Engineer: How does a nanobody grip a surface where charged side chains sit beside oily and aromatic ones? That is the problem at this site on a DUF6455 domain-containing protein from Hyphomicrobiales.

The target sequence is: MFSIRNLFDHSGNQLLFQAMLDKLGLRQAILTRHNSGTVMRRAEERCAECGREESCRIWLDEMDEPIEAPRFCRNHDLFERLKHDIEAEELLQTAR

The starting nanobody is: EVQLQASGGGLVQAGGSLRLSCAASGSRVLILDAAWYRQSPGKERELVAKSDGGRTTYADSVKGRFTISNDAAKNTVDLQMNSLKPEDTAVYYCNAEIYDMRRPREGSYDVWGQGTQVTVSS

Structure prediction before any mutation:
Amino acid sequence: MFSIRNLFDHSGNQLLFQAMLDKLGLRQAILTRHNSGTVMRRAEERCAECGREESCRIWLDEMDEPIEAPRFCRNHDLFERLKHDIEAEELLQTAR
Amino acid sequence: EVQLQASGGGLVQAGGSLRLSCAASGSRVLILDAAWYRQSPGKERELVAKSDGGRTTYADSVKGRFTISNDAAKNTVDLQMNSLKPEDTAVYYCNAEIYDMRRPREGSYDVWGQGTQVTVSS
């Protein structure tokens, strides 16, 4: 059987992306955003091409309640944007 | 201050093998990318092997004889050197992109290890 990383999406990478969303508390936020399907697909593509899966795994295992994804993560900026968007929406709802 | 410690050098006869190891100091540190370089007297430092995002690259002169590998659990990057030749005699240096999980806002940065001498006798 021939199997290489570029022939199929590695199930480990999808699990790592989902674990990062859970670790950061961003799963619900990304699922409820406008164009969430496109955002999810592009984020998963970044993880599939990342190459730093083992470092990511160790980071997820070692960090306890981190406030921020590691800066080596290709989705770091996405996660920071999601956090900012949640905060902004909460402020708008409170002002109502 | 994360430091890289290179070890495993020594004297070996042609045809022999050595395994170099490069270890990052401290706990909660990640080696993201790593490379081994070498420098012979009077020559420029040259890339020997690189591990970058799961891809490996080797100098033509060492392909098939040397293997770079990462051990994330031990936080080491090793260079297995087989079928050694006198022309492999050099000081070997490791270089790595380091992420310190205790200082997340500083991002990653490059660090050089000190050299380890490899001498291959005929």

Analyst: All structures and changes in binding here are computed, not measured. Numbering is sequential along each chain, with no antibody scheme, and replacements are always in the binder.

Initially, binder Leu30, Leu32, Tyr99 and Met101 cover a largely nonpolar patch that includes target Ile58, Trp59, Pro70 and Phe72. Binder Arg28 forms a salt bridge with target Glu62, and binder Asp33 and Glu97 pair with target Arg52.

Engineer: What does Arg28Asn + Leu32Glu + Gly107Glu do?

Analyst: It gives a large predicted loss, with no reliable binding arrangement. Asn28 lacks the charge to pair with target Glu62, and Glu32 puts a carboxylate where leucine met target Phe72. Either could contribute.

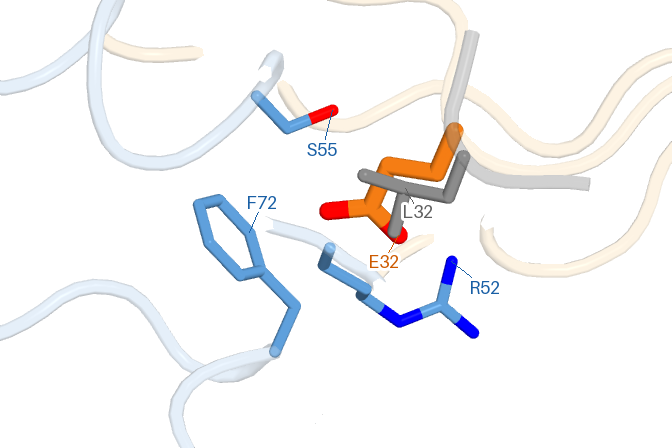
Leu32Glu near target Arg52, Ser55 and Phe72, with the old side chain gray, the new one orange and target residues blue. Here and below, any dashes link polar atoms that lie close in one sampled model; only those that persist from model to model count as bonds in the text.

Engineer: And Gly54Arg + Arg105Ser + Gly107Asn?

Analyst: This is a better predicted binder and becomes the working design. Gly54 only grazed target Gly51, whereas Arg54 rests against it, hydrogen-bonds to the target's Ala48 backbone and pairs with its Glu53. Ser105 replaces a marginal contact with hydrogen bonds to target Glu68 and Arg71, while Asn107 remains peripheral. The new polar contacts plausibly help, though their shares cannot be separated.

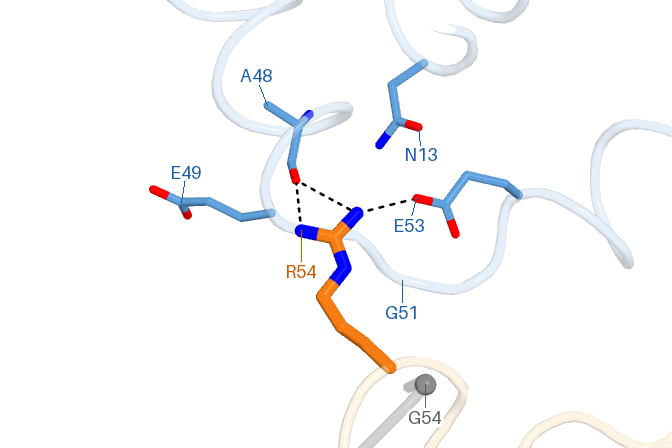
Gly54Arg with target Ala48, Glu49, Gly51 and Glu53.

Engineer: How does Gly53Asn + Arg54Trp + Met101Tyr compare with that?

Analyst: The calculation strongly disfavors it. The nanobody shifts, with Asn53 and Trp54 now near target Arg74. Position 101 leaves target Trp59 and Glu62 for Arg33, Asp85 and Glu89. These contacts belong to a different pose, so they say little about each residue's fit at the original site.

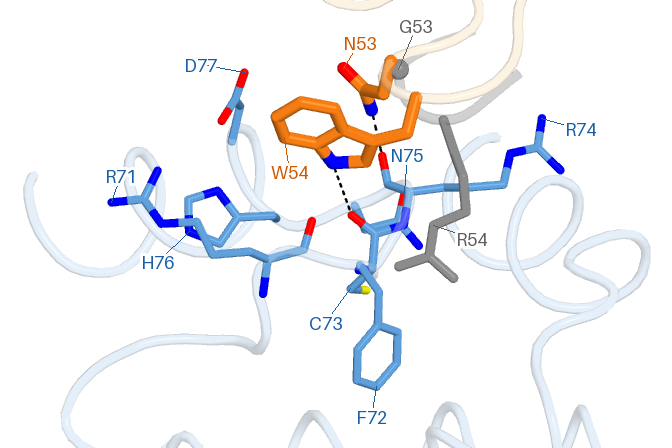
Arg54Trp and Gly53Asn near target Cys73 and Arg74, with the old binder laid onto the new pose.

Engineer: What about Leu30Phe + Glu97Asn + Ser105Ile?

Analyst: It is expected to be a much weaker binder, and no dependable pose emerges. Phenylalanine may crowd leucine's space by target Ser55, Ile58 and Phe72. Asn97 also gives up the charge that paired with target Arg52, and Ile105 lacks serine's hydroxyl.

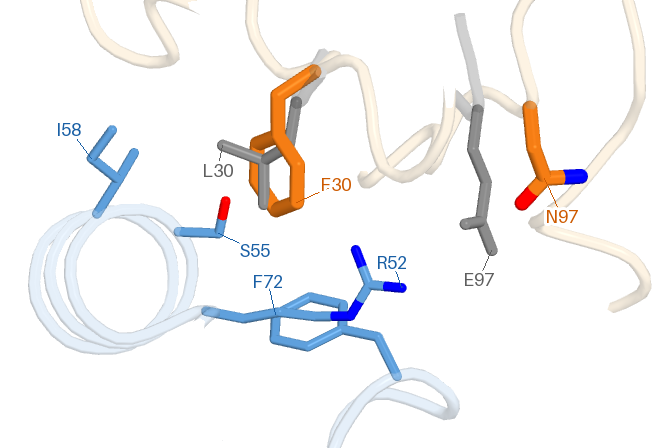
Leu30Phe and Glu97Asn with target Arg52, Ser55, Ile58 and Phe72.

Engineer: What happens with Met101Phe alone?

Analyst: It brings a predicted gain and joins the working design. Methionine touched target Trp59 and Glu62; phenylalanine also reaches Ile58 and Met63, and binder Tyr99 acquires a hydrogen bond to target Trp59. The broad, rigid ring probably covers this patch better than a flexible chain does.

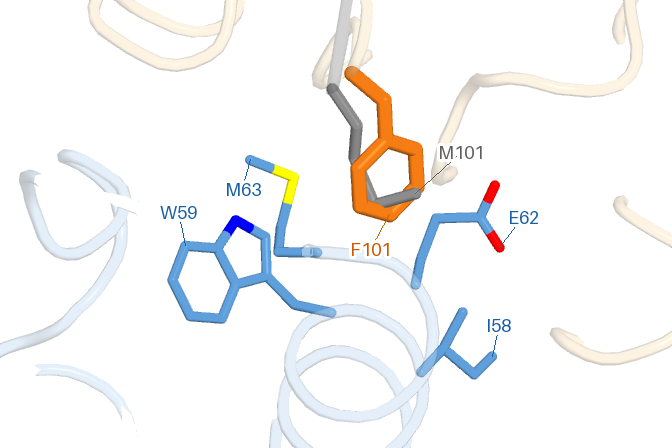
Met101Phe with target Ile58, Trp59, Glu62 and Met63.

Engineer: And Phe101Pro at the same position?

Analyst: That makes a far poorer predicted binder. The pose changes, leaving proline just brushing target Asn35, Arg81 and Asp85. Proline cannot supply the aromatic surface, and its constrained backbone may reshape CDR3.

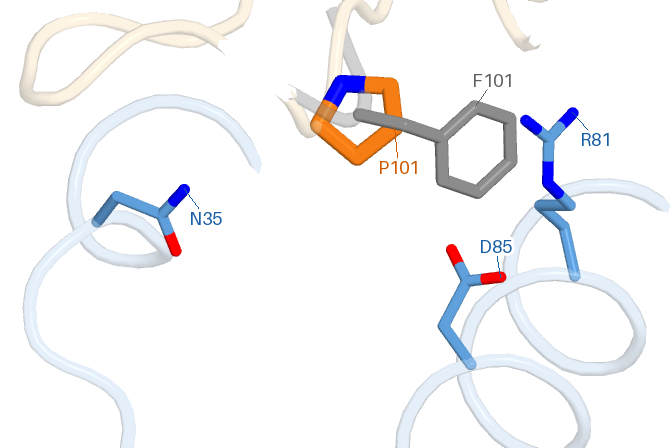
Phe101Pro near target Asn35, Arg81 and Asp85, with the old binder laid onto the new pose.

Engineer: How does Leu30Ile + Pro104Glu + Asn107Leu fare?

Analyst: The predicted loss is large. Ile30 trades target Phe72 for Trp59, and Glu104 loses proline's contact with target Met63. Leu107 settles against target Arg71, and binder Glu106 gains contacts with target Glu68 and Arg71, but Ser105's hydrogen bonds to them disappear. The rearranged CDR3 may be responsible.

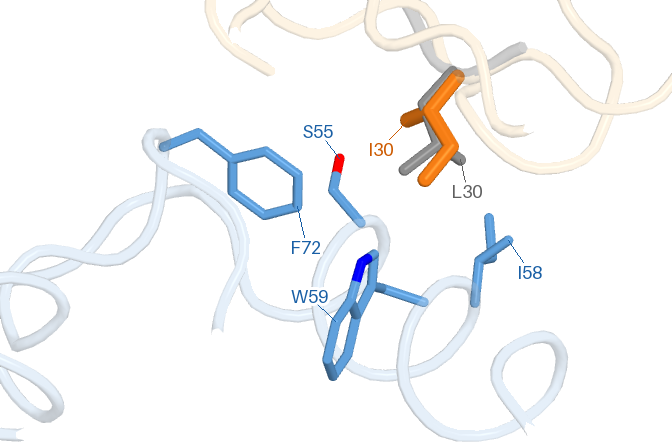
Leu30Ile with target Ser55, Ile58, Trp59 and Phe72.

Engineer: What comes of Arg28Lys + Leu30Gln + Leu32Asp?

Analyst: It is heavily disfavored by the calculation, with no credible pose. Lysine retains the charge that paired with target Glu62, but both leucines against target Phe72 turn polar. Burying polar groups there is probably costly.

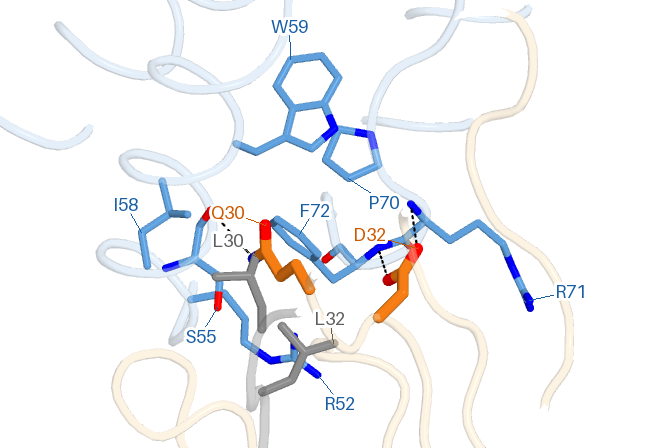
Leu30Gln and Leu32Asp with target Arg52, Ser55, Ile58 and Phe72.

Engineer: And Leu30Ile + Asp52Glu + Gly53Ala?

Analyst: This step is favored by the calculation, and all three carry forward. Ile30 now adds target Trp59 while keeping Ser55, Ile58 and Phe72. Ala53 fits against target Gly51 and Arg52, where glycine hardly made contact, while binder Glu52 has no stable partner. Binder Leu32 gains a backbone hydrogen bond to target Arg52, and binder Arg54 now bonds to the target's Glu49 backbone.

Closer packing may outweigh what goes: the salt bridges of binder Arg54 and Glu97, and Pro104's contact with target Met63. Leu30Ile also appeared in a losing combination, so it cannot take the credit alone.

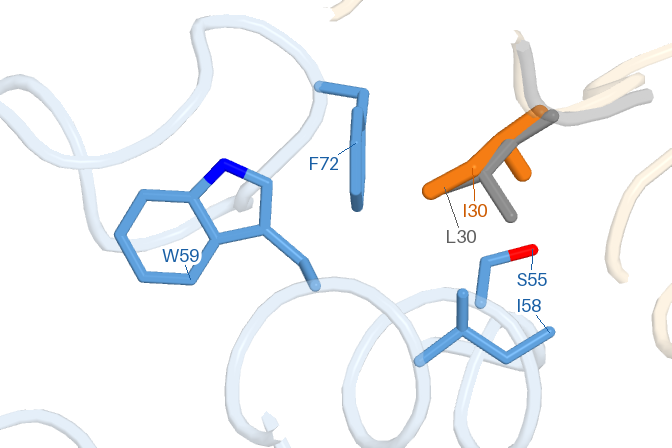
Leu30Ile with target Ser55, Ile58, Trp59 and Phe72.

Engineer: What does Ile30Val do by itself?

Analyst: Removing that one carbon causes a large predicted loss. Valine keeps target Ile58 but loses Ser55, Trp59 and Phe72. The hydrogen bonds from binder Leu32 and Tyr99 vanish too, although Glu97's salt bridge returns. Valine seems too short to bridge the patch and support its neighbors.

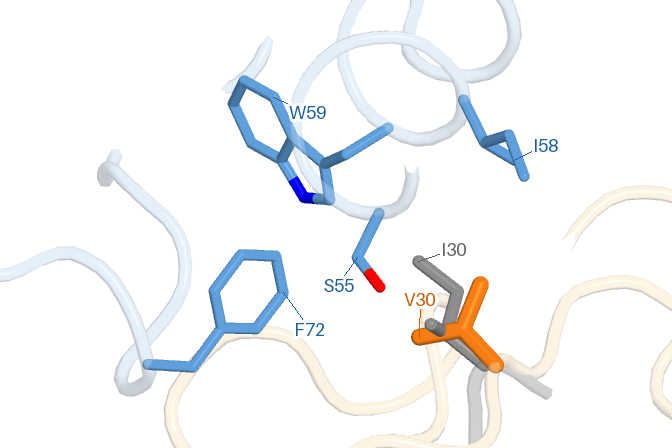
Ile30Val with target Ser55, Ile58, Trp59 and Phe72.

Engineer: How about Ile31Leu + Arg54Met + Tyr99Trp?

Analyst: Expect a much weaker binder. Position 31 stays marginal. Met54 still lies along target Glu49, Cys50 and Gly51, and Trp99 against target Trp59, Pro70 and Phe72, but both lose their predecessors' hydrogen bonds. Binder Ile30 also leaves target Phe72, and Ser105 releases target Glu68. Nonpolar contact apparently does not make up for these losses.

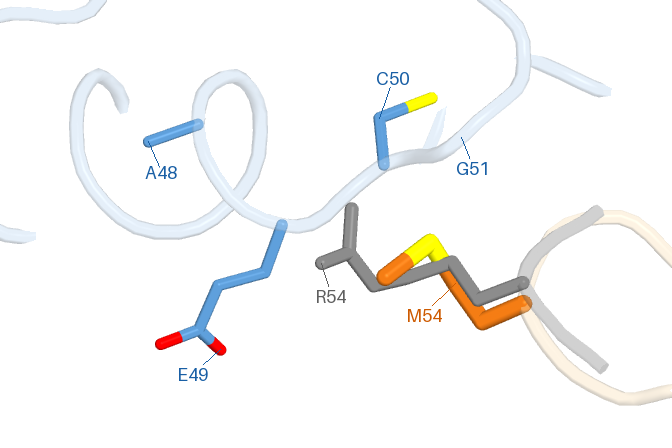
Arg54Met with target Ala48, Glu49, Cys50 and Gly51.

Engineer: And Leu32Phe + Asp33Ser + Tyr99Phe?

Analyst: The result is a far poorer predicted binder. Phe32 adds target Ser55 but loses the backbone hydrogen bond to target Arg52, and Ser33 forfeits the salt bridge to that arginine. Phe99, lacking tyrosine's hydroxyl, leaves target Trp59, as does binder Ile30. Both ends of the patch seem to loosen.

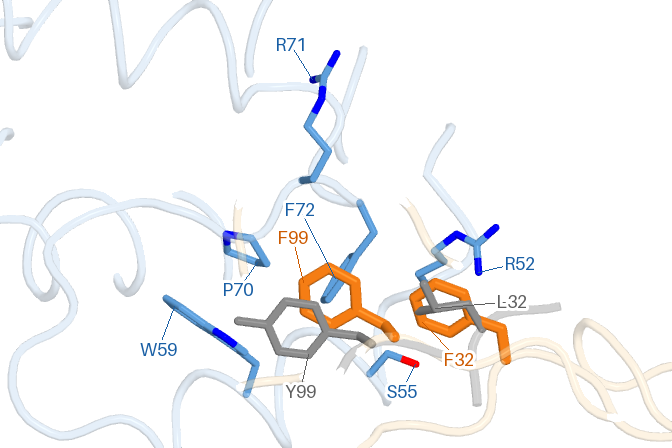
Tyr99Phe and Leu32Phe with target Arg52, Ser55, Trp59, Pro70 and Phe72.

Engineer: What follows from Arg28Trp + Ile31Val + Leu32Ile?

Analyst: A large predicted loss. Trp28 finds no lasting contact where arginine paired with target Glu62, and Val31 remains peripheral. Ile32 keeps target Arg52 and Phe72 but drops the backbone hydrogen bond, while binder Ile30 slips off target Phe72. Binder Arg54 regains its salt bridge to target Glu53, apparently without compensating.

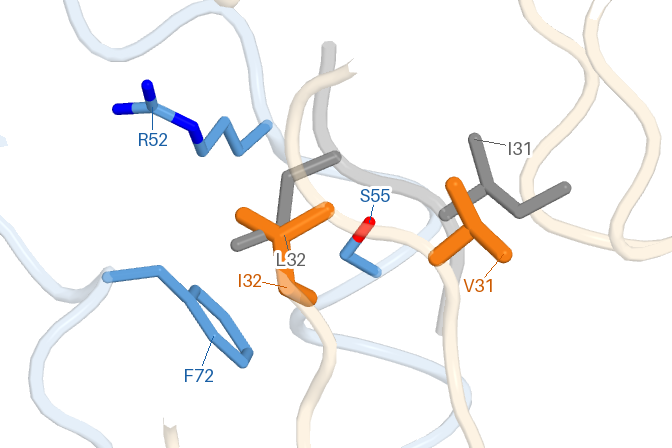
Leu32Ile and Ile31Val with target Arg52, Ser55 and Phe72.

Engineer: What about Asp33Glu + Arg54Trp + Phe101Lys?

Analyst: The calculation disfavors it sharply and yields no trustworthy pose. Lys101 puts a charge where a ring met target Trp59 and Met63, Trp54 removes the arginine that bonded to target Glu49, and Glu33 lengthens the partner of target Arg52. Which matters most is unresolved.

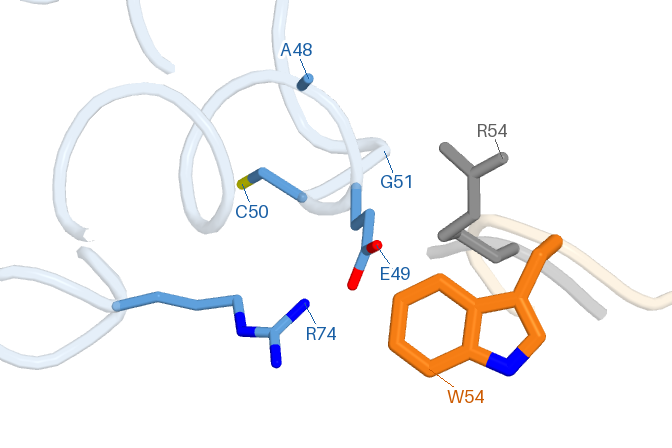
Arg54Trp near target Glu49, Cys50 and Gly51, with the variant laid onto the earlier design's pose.

Engineer: And Ile30Thr + Ala53Thr + Arg54Lys?

Analyst: This is expected to be a considerably weaker binder. Thr53 keeps alanine's contacts, and Lys54 largely mimics arginine, bonding instead to the target's Ala48 backbone. Thr30 hydrogen-bonds to target Ser55 but abandons Ile58, Trp59 and Phe72. Binder Leu32 and Tyr99 lose their hydrogen bonds, as with valine, which suggests position 30 is again too small.

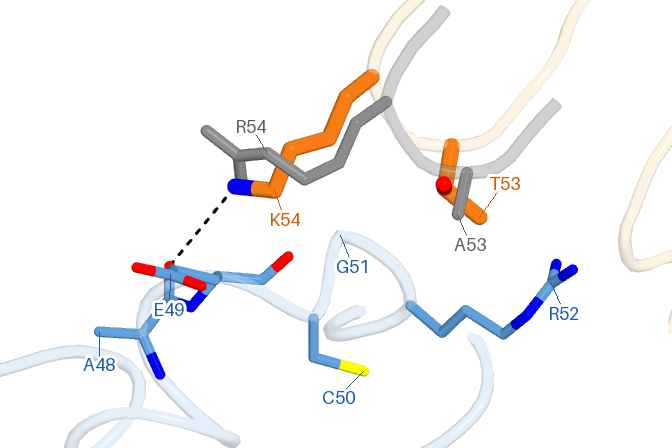
Arg54Lys and Ala53Thr with target Ala48, Glu49, Gly51 and Arg52.

Engineer: How does Arg28Ile + Leu32Tyr + Arg54Leu do?

Analyst: It shows a large predicted loss, without a convincing pose. Neither Ile28 nor Leu54 can reproduce arginine's polar contacts, with target Glu62 and Glu49 respectively. Tyr32 may also be too bulky beside target Arg52 and Phe72.

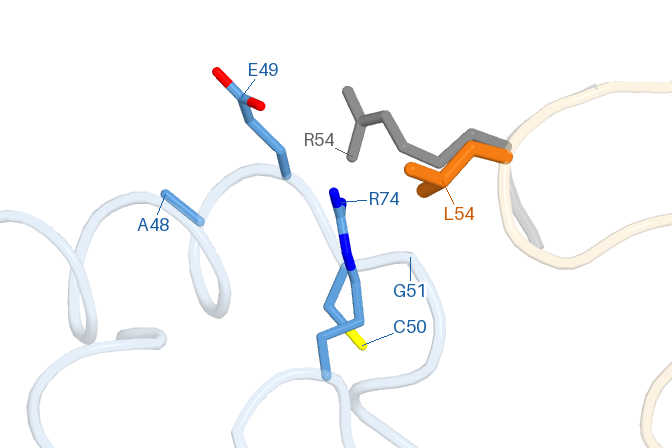
Arg54Leu near target Glu49, Cys50 and Gly51, with the variant laid onto the earlier design's pose.

Engineer: Which design comes out best overall?

Analyst: The one carrying Leu30Ile + Asp52Glu + Gly53Ala + Gly54Arg + Met101Phe + Arg105Ser + Gly107Asn. It is a far better predicted binder than the start, with a confidently modelled interface.

Its sequence is: EVQLQASGGGLVQAGGSLRLSCAASGSRVIILDAAWYRQSPGKERELVAKSEARRTTYADSVKGRFTISNDAAKNTVDLQMNSLKPEDTAVYYCNAEIYDFRRPSENSYDVWGQGTQVTVSS

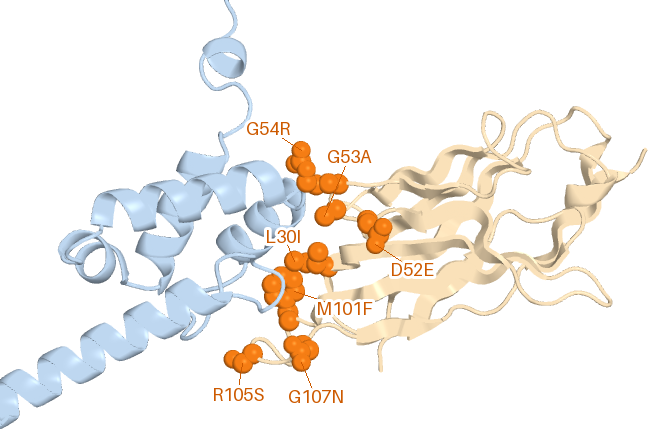
The whole final complex, with the target pale blue, the binder pale orange and side chains that differ from the start as orange spheres.

Engineer: So what does this target want from a binder?

Analyst: The predictions favor a well-filled nonpolar center with polar contacts around it. Single replacements give the clearest evidence: isoleucine over valine at binder position 30, spanning target Ile58, Trp59 and Phe72, and phenylalanine over methionine or proline at 101, against target Trp59 and Met63. Binder Leu32 and Tyr99 complete the center, each combining packing with a hydrogen bond.

Around it, the favored design pairs binder Arg28 with target Glu62 and binder Asp33 with target Arg52. Its small Ala53 sits against target Gly51, its Arg54 bonds to the target's Glu49 backbone, and its Ser105 engages target Glu68 and Arg71. These preferences rest on combined replacements and are less certain.

The predictions argue against shortening position 30, putting polar or charged side chains in place of the central nonpolar ones, and trading the surrounding polar contacts for hydrophobic bulk.